Researcher: The target is the UPF0291 protein BCE33L1708 from Bacillus cereus, possibly just one domain of it: MKNILFRINELSKKEKATGLTVDEKQEQQMLRQNYTQTFRGSLDSILLNTKIVDQNGLNVTPAALQDAQIRLKLSK

The starting design is a 79-residue minibinder: SIMEEAKRALREFARENGMEEEVEALEQARVEGVDTSEENIEMLAEMFLTFVEMGEKEEAYLAALLLSVLFAEEERANQ

Co-folded model of the target and the binder:
């Protein structure tokens, strides 16, 4: 995780400063996709049985998180 | 710290994307069924900052929603 983040930041700085080669651009895209997939996997472990509740115990989980929970359950 | 950077960035992200009321409501809510360890919160904070830098708004939005409640839980736990 931290190695991927370090490289993503490094490539981002290089892109802004001098630009990226074709190979570096491909690496950047692959790292970004990998990082996003890792986040989605962590989200699975966090969200599967999660509720966000108010003071009265009412489920106030935002729709975007509920949609993500539904997607996770359907993809199993 | 990564946590303070994420808190600052979350407020800016919420303002820029019109989710300030949603964030405020989540800061008053509680989370059930999730691991709220400091380690998991720091990981999510780092991921949030990265998604903002990458321009991945959907992932940043999801992370911001979770962080809003998790930061509030952390602060309550430390009192």
């Amino acid at each position: 995780m931290k190695n991927i983040l370090f490289r993503i930041n490094e490539l981002s700085k290089k892109e802004k400063a001098t630009g990226l080669t074709v190979d570096e651009k491909q690496e950047q895209q692959m790292l970004r996709q990998n990082y996003t997939q890792t986040f989605r996997g962590s989200l699975d472990s966090i969200l599967l049985n999660t509720k966000i509740v108010d003071q009265n115990g009412l489920n106030v989980t935002p729709a975007a998180l509920q949609d993500a929970q539904i997607r996770l359950k359907l993809s199993k | 710290s990564i946590m303070e950077e994420a808190k600052r960035a979350l407020r800016e992200f919420a303002r820029e994307n019109g989710m300030e009321e949603e964030v405020e409501a989540l800061e008053q809510a509680r989370v059930e069924g999730v691991d709220t360890s400091e380690e998991n919160i720091e990981m999510l904070a780092e991921m949030f900052l990265t998604f903002v830098e990458m321009g991945e708004k959907e992932e940043a939005y999801l992370a911001a929603l979770l962080l809003s409640v998790l930061f509030a839980e952390e602060e309550r736990a430390n009192q």

How does it sit on the target?

Modeller: Every structure and binding outcome here is computed, and none is measured. The binder's R30 and E32 form a short strand that makes backbone hydrogen bonds with target V53 and K51. From binder helix 3, M47 and F51 rest against target Y35 and F39, while E53 reaches target S12 and K16. Binder helix 4 offers acidic side chains to target R40 and lays hydrophobic ones against target L47, I52, P62, A64 and L65.

Researcher: What does E to D at position 59, in helix 4, do?

Modeller: Predicted affinity increases slightly, and this becomes the parent sequence. Glutamate lies against target T36 and F39 and forms a salt bridge with target R40. Aspartate, one carbon shorter, gives up the first two contacts but keeps the bridge and packs against the arginine, so the shorter acid may fit that pairing a little better.

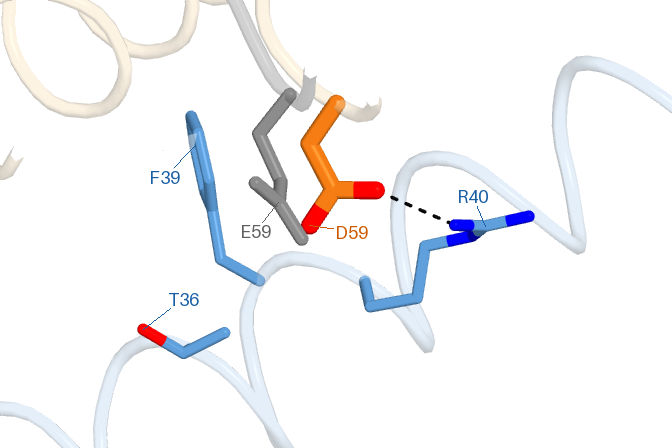
E to D at position 59 beside target T36, F39 and R40, with the old side chain gray, the new one orange and target residues blue. In every panel, a dashed line is a polar contact in that particular model; the description keeps to bonds found in a majority of the models.

Researcher: And E to Y at position 32, in the strand?

Modeller: Predicted affinity is about the same, so the parent sequence stays. Both residues hydrogen-bond to target K51 and touch target V53. The bond runs from backbone to backbone, which probably explains why such different side chains are tolerated.

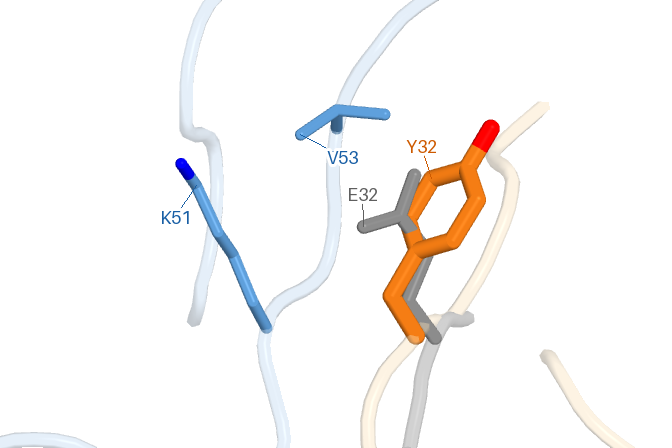
E to Y at position 32, with target K51 and V53.

Researcher: What about D to K at position 59 with Y to E at position 61?

Modeller: The pair underperforms in silico and is dropped. Lysine puts a positive charge beside target R40, replacing a salt bridge with likely repulsion, although it also reaches target L43. Further along helix 4, glutamate only grazes target A64, where tyrosine makes a fuller contact. Either change could contribute.

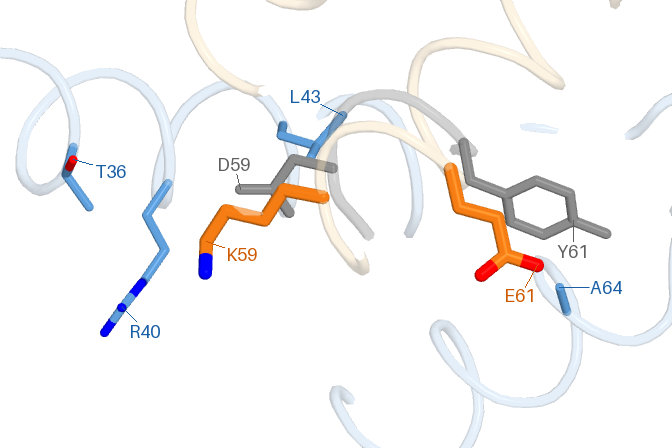
D to K at position 59 and Y to E at position 61, with target T36, R40, L43 and A64.

Researcher: How does L to F at position 66, also in helix 4, fare?

Modeller: Predicted affinity decreases, so leucine stays. Both side chains meet target L47 and T50, but phenylalanine trades target L65 for target L43, I46 and I52. Meanwhile binder L26, V34 and M47 each lose a contact, suggesting that the ring makes room at its neighbours' expense.

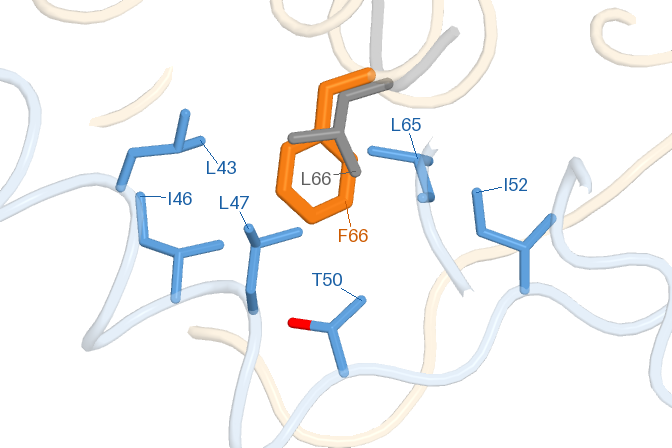
L to F at position 66, among target L43, I46, L47, T50, I52 and L65.

Researcher: Suppose a design combines R to M at position 30, M to N at position 54 and L to Y at position 62.

Modeller: Its predicted affinity is lower, and none is kept. In the parent sequence, R30 pairs with target V53, M54 lies against target R32 and Y35, and L62 meets target A64, L65 and A68. The new design cannot be placed reliably on the target, so its contacts offer no explanation.

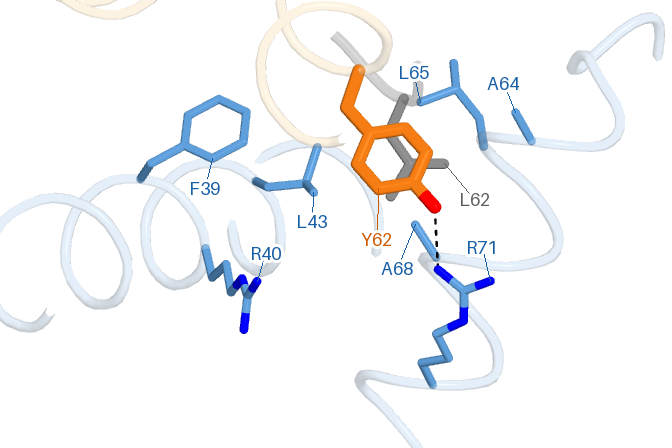
L to Y at position 62, with nearby target residues including L43, A64, L65 and A68.

Researcher: What happens with L to W at position 65?

Modeller: It underperforms the parent sequence in silico and is set aside. From helix 4, leucine touches both P62 and L65 of the target, while tryptophan keeps only the proline. Binder L26 also loses target I52 and P62. The bulky ring may unsettle this patch, despite a new hydrogen bond from binder Q28 to target Q55.

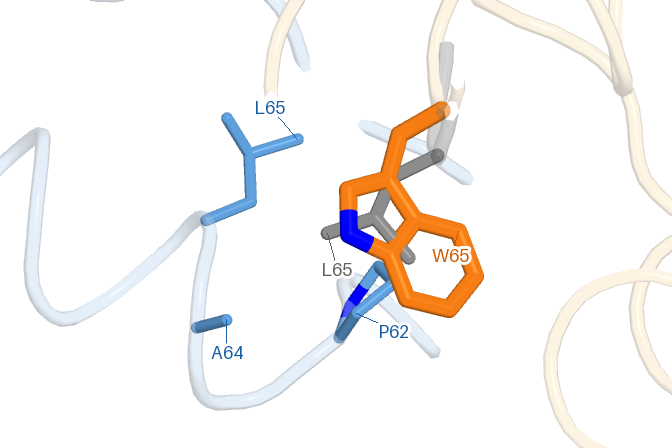
L to W at position 65, with target P62, A64 and L65.

Researcher: And F to V at position 48, in helix 3?

Modeller: Predicted affinity is lower, so phenylalanine remains. Neither residue touches the target consistently, yet binder L26, L65 and L66 lose contacts while Q28 and R30 gain some. Perhaps the large ring supports the binder's own fold, though that is an inference.

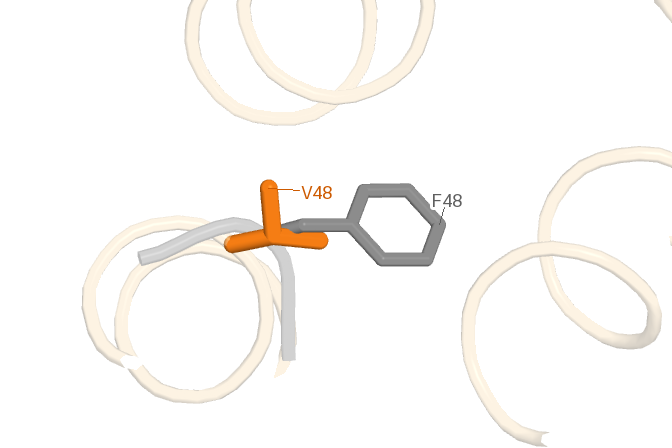
F to V at position 48, with no target residue near enough to draw.

Researcher: What about V to Q at position 34 with Y to I at position 61?

Modeller: Predicted affinity holds level, and the parent sequence stands. Valine, in a loop, rests on target I46 and T50, which glutamine merely brushes. Isoleucine likewise makes less of target A64 than tyrosine does. A new salt bridge between binder E32 and target K51 may offset the looser packing.

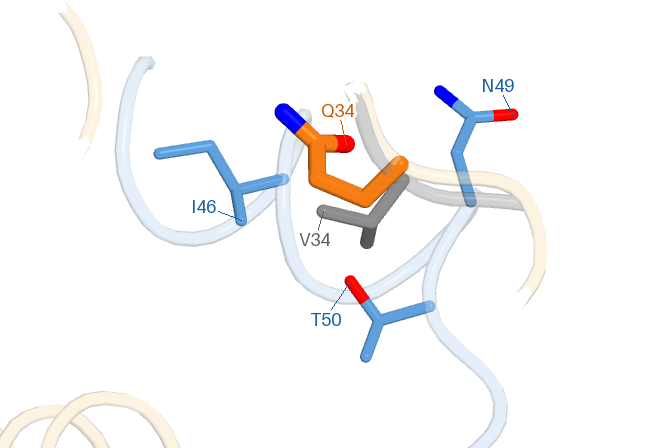
V to Q at position 34, with target I46, N49 and T50.

Researcher: How about R to W at position 30?

Modeller: There is no appreciable change in silico, so arginine stays. Tryptophan preserves the backbone hydrogen bond to target V53 and adds contact with target D54 and Q55. As at binder position 32, strand pairing seems to matter more than the side chain.

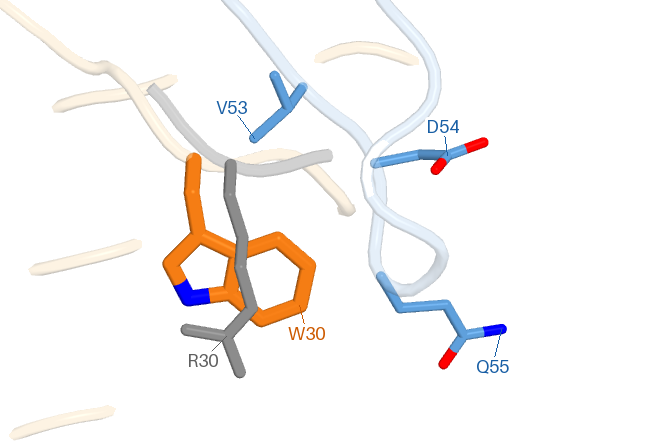
R to W at position 30, with target V53, D54 and Q55.

Researcher: In helix 3, what comes of E to V at position 46 plus M to W at position 54?

Modeller: Predicted affinity is essentially unchanged, and neither is adopted. Tryptophan keeps methionine's contacts with target R32 and Y35 and extends to target I8. Valine loses glutamate's contact with target L5 and only skims target Y35. The two may cancel, or both may matter little.

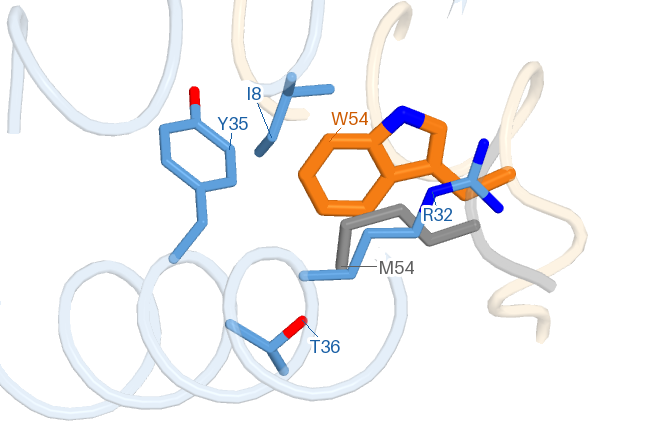
M to W at position 54, with target I8, R32, Y35 and T36.

Researcher: And M to F at position 54, G to E at position 55 and A to L at position 63 together?

Modeller: Predicted affinity increases greatly, making this the parent sequence. Phenylalanine retains target R32 and Y35 and adds target I8 and T36. In helix 4, leucine reaches target L43, where alanine has no lasting contact. Loop position 55 stays clear of the target before and after. Better burial of hydrophobic surface is a plausible cause, but no single mutation can take the credit.

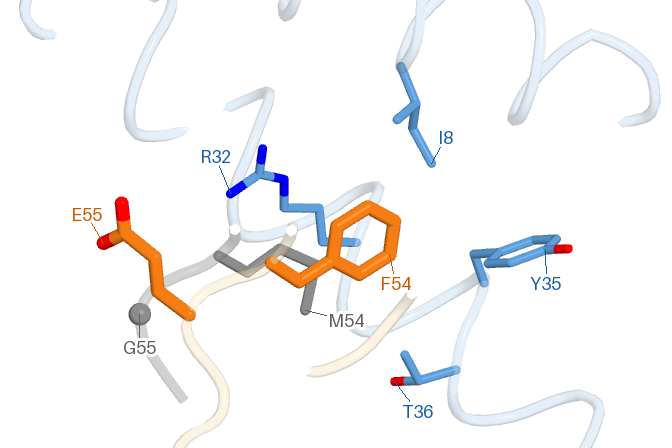
M to F at position 54 and G to E at position 55, with target I8, R32, Y35 and T36.

Researcher: What does E to M at position 73, in helix 4, do?

Modeller: That design underperforms in silico, so glutamate is retained. Neither side chain engages the target steadily. Elsewhere, binder V34, M47 and F51 lose some packing while other contacts form, but no direct interaction explains the result.

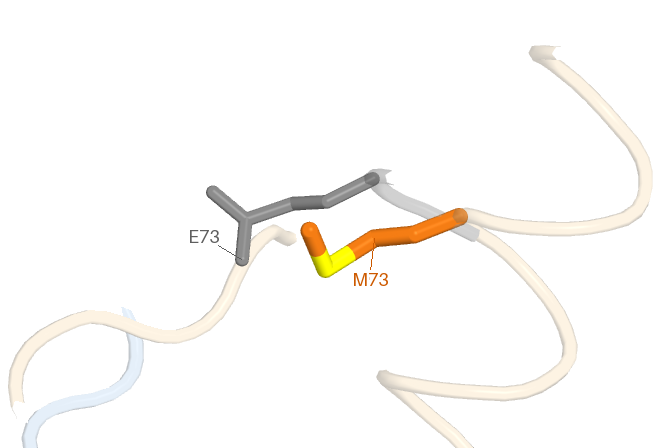
E to M at position 73, with no target residue close enough to show.

Researcher: Consider N to T at position 40, E to A at position 42 and D to E at position 59.

Modeller: Predicted affinity is probably lower, and the parent sequence is kept. In helix 3, threonine loses asparagine's faint touch on target I46, and position 42 has no stable contact either way. Glutamate at 59 still bridges to target R40. A decrease would fit the earlier slight preference for aspartate, but the cause is not isolated.

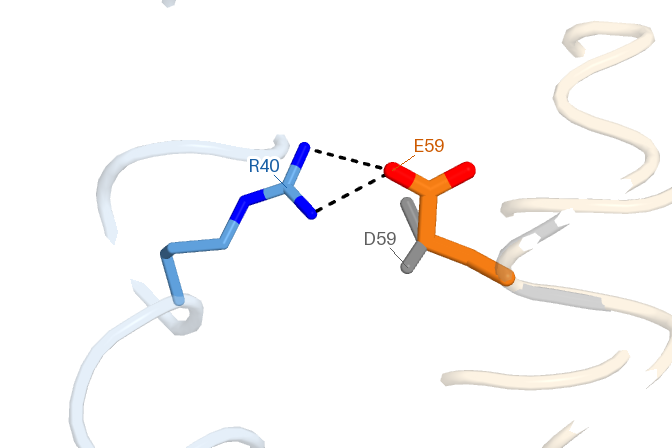
D to E at position 59, with target R40.

Researcher: What about A to S at position 29 with N to T at position 40?

Modeller: This slightly outperforms the parent sequence in silico and replaces it. In the loop before the strand, alanine lightly touches target I52 and V53, and serine also brushes target D54 and V60. Threonine again lets go of target I46. These marginal contacts do not clearly explain the gain.

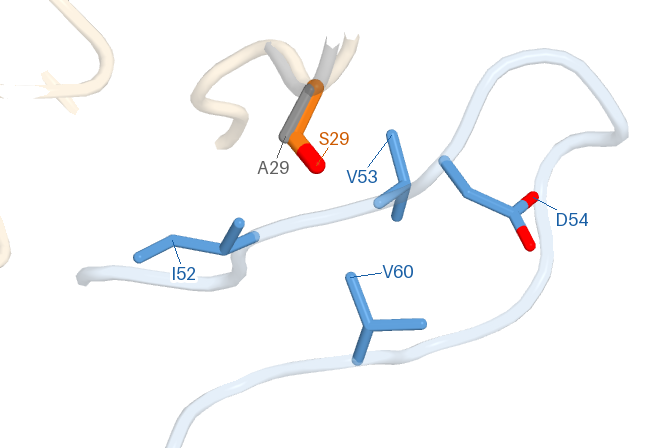
A to S at position 29, with target I52, V53, D54 and V60.

Researcher: And E to H at position 46?

Modeller: Predicted affinity is higher, and histidine joins the parent sequence. Glutamate has no steady partner on the target at this stage, whereas histidine hydrogen-bonds to target Y35. One helical turn away, binder T50 gains contact with target F39. A ring nitrogen pairs well with a tyrosine hydroxyl, so the new bond is a likely contributor.

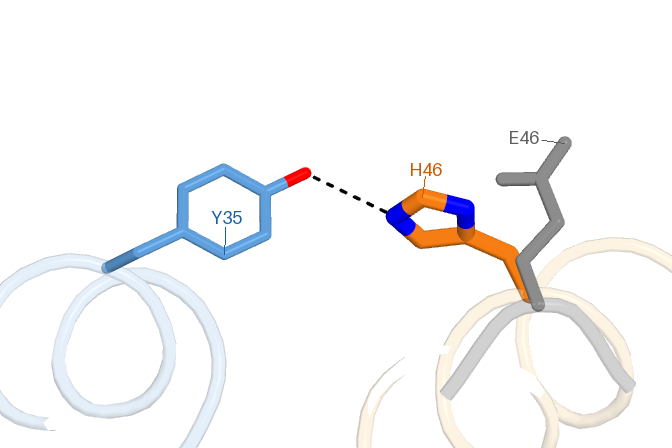
E to H at position 46, with target Y35.

Researcher: How does S to Q at position 29 fare?

Modeller: Predicted affinity hardly moves, so serine stays. The longer glutamine turns light touches on target I52, D54 and V60 into real packing. However, binder Q28 loses target Q55, which may balance the gain.

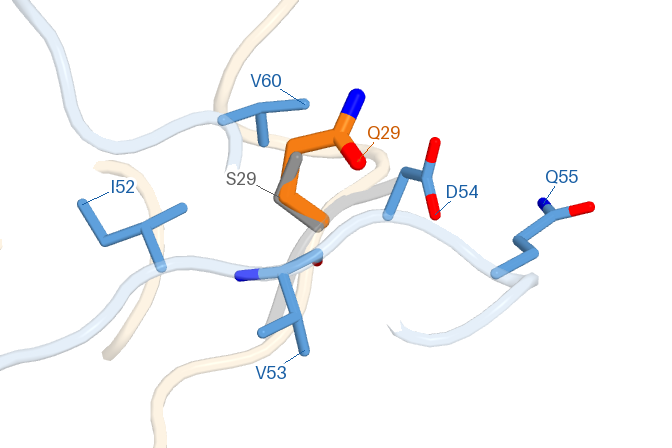
S to Q at position 29, with target I52, V53, D54, Q55 and V60.

Researcher: What if S to Q at position 29 comes with V to P at position 69?

Modeller: Predicted affinity decreases, and the pair is discarded. Glutamine packs as before, but proline nearly loses valine's contact with target I52. Since the glutamine alone is neutral, proline is the likely cause. It also lacks a backbone NH and may distort helix 4.

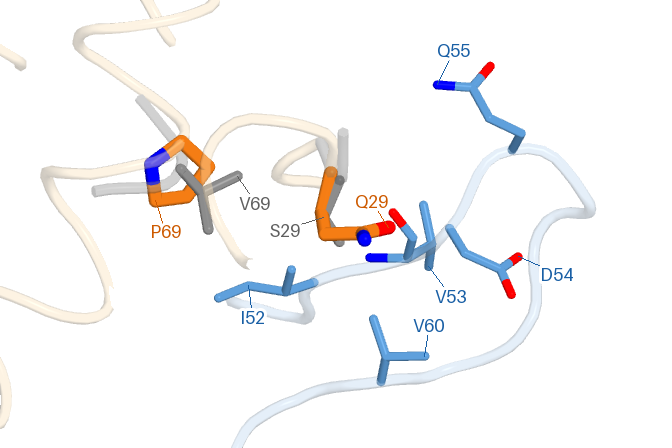
S to Q at position 29 and V to P at position 69, with target I52, V53, D54, Q55 and V60.

Researcher: And E to L at position 22, V to D at position 31 and V to Y at position 69?

Modeller: Predicted affinity is far lower, so none carries forward. Position 22, in helix 2, only grazes target P62 either way. Aspartate replaces valine's light strand contacts with packing against target T50 and a hydrogen bond to the backbone of target K51. Tyrosine keeps target I52 and hydrogen-bonds to target T50, while binder V34 shifts from target I46 and T50 to N49. Burying polar groups here may cost more than the new bonds repay, though the mutations' effects cannot be separated.

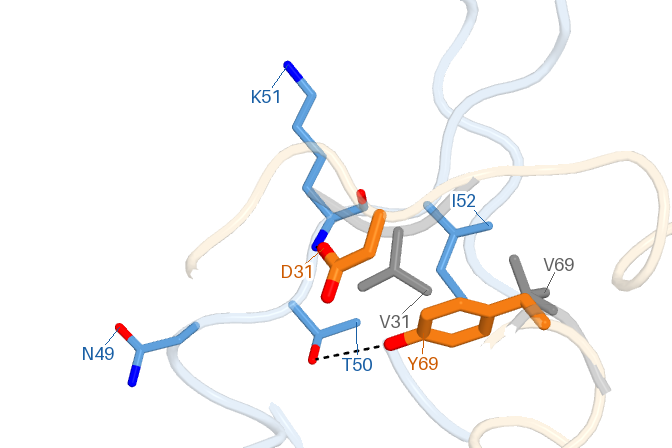
V to D at position 31 and V to Y at position 69, with target N49, T50, K51 and I52.

Researcher: What about E to R at position 27 with S to Q at position 29?

Modeller: The design ties with the parent sequence in silico and is not adopted. Position 27, in helix 2, makes no lasting target contact with either charge. Glutamine again settles against target I52, D54 and V60 more closely than serine, without a predicted benefit.

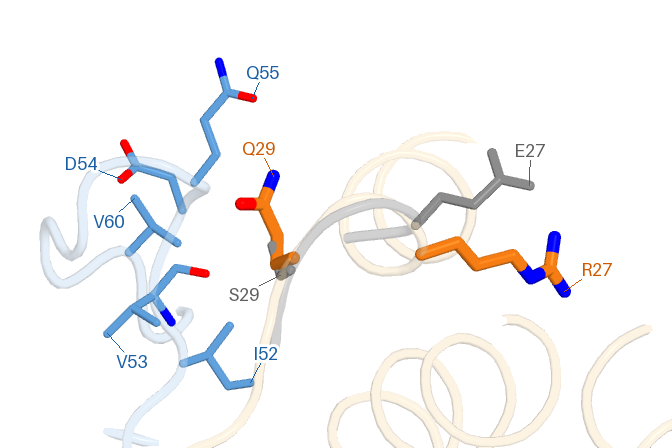
S to Q at position 29 and E to R at position 27, with target I52, V53, D54, Q55 and V60.

Researcher: Which design is best overall?

Modeller: The one that adds S29, T40, H46, F54, E55, D59 and L63 to the starting design. Its predicted affinity is far higher than at the start, and its interface is modelled with confidence. Its sequence is: SIMEEAKRALREFARENGMEEEVEALEQSRVEGVDTSEETIEMLAHMFLTFVEFEEKEDAYLLALLLSVLFAEEERANQ

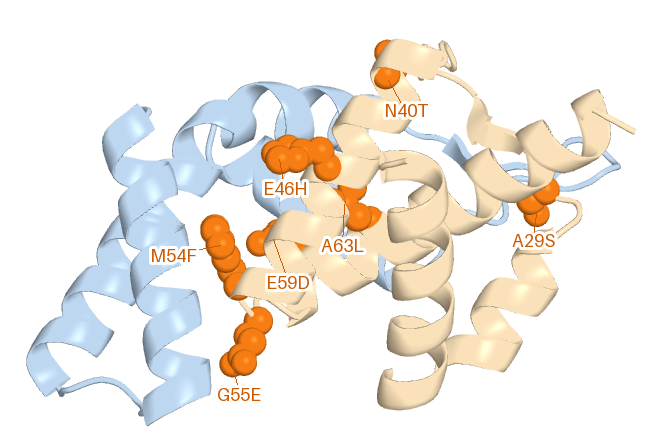
The whole final complex, with the target pale blue, the binder pale orange and side chains that differ from the start as orange spheres.

Researcher: So what does this target want from a binder?

Modeller: The predictions favor hydrophobic cover for the target helix bearing Y35, F39 and L43, supplied by binder M47, F51, F54 and L63. The largest gain comes with F54, E55 and L63 as a group. Around that patch, they favor histidine at 46 facing target Y35 and an acid at 59 facing target R40, with aspartate slightly ahead. Binder E53 pairs with target S12 and K16, though it is never varied.

The binder strand holds target V53 and K51 through the backbone at positions 30 and 32, where aromatic replacements make little difference. On helix 4, the predictions favor keeping aliphatic side chains: leucine at 65 and 66, and valine at 69.

They disfavor larger rings at 65 and 66, proline at 69, and the combinations that put lysine beside target R40 or aspartate and tyrosine near target T50 and I52. They also favor keeping binder F48 and E73, although neither steadily touches the target. Extra contacts alone do not reliably raise predicted affinity, especially when they displace existing packing.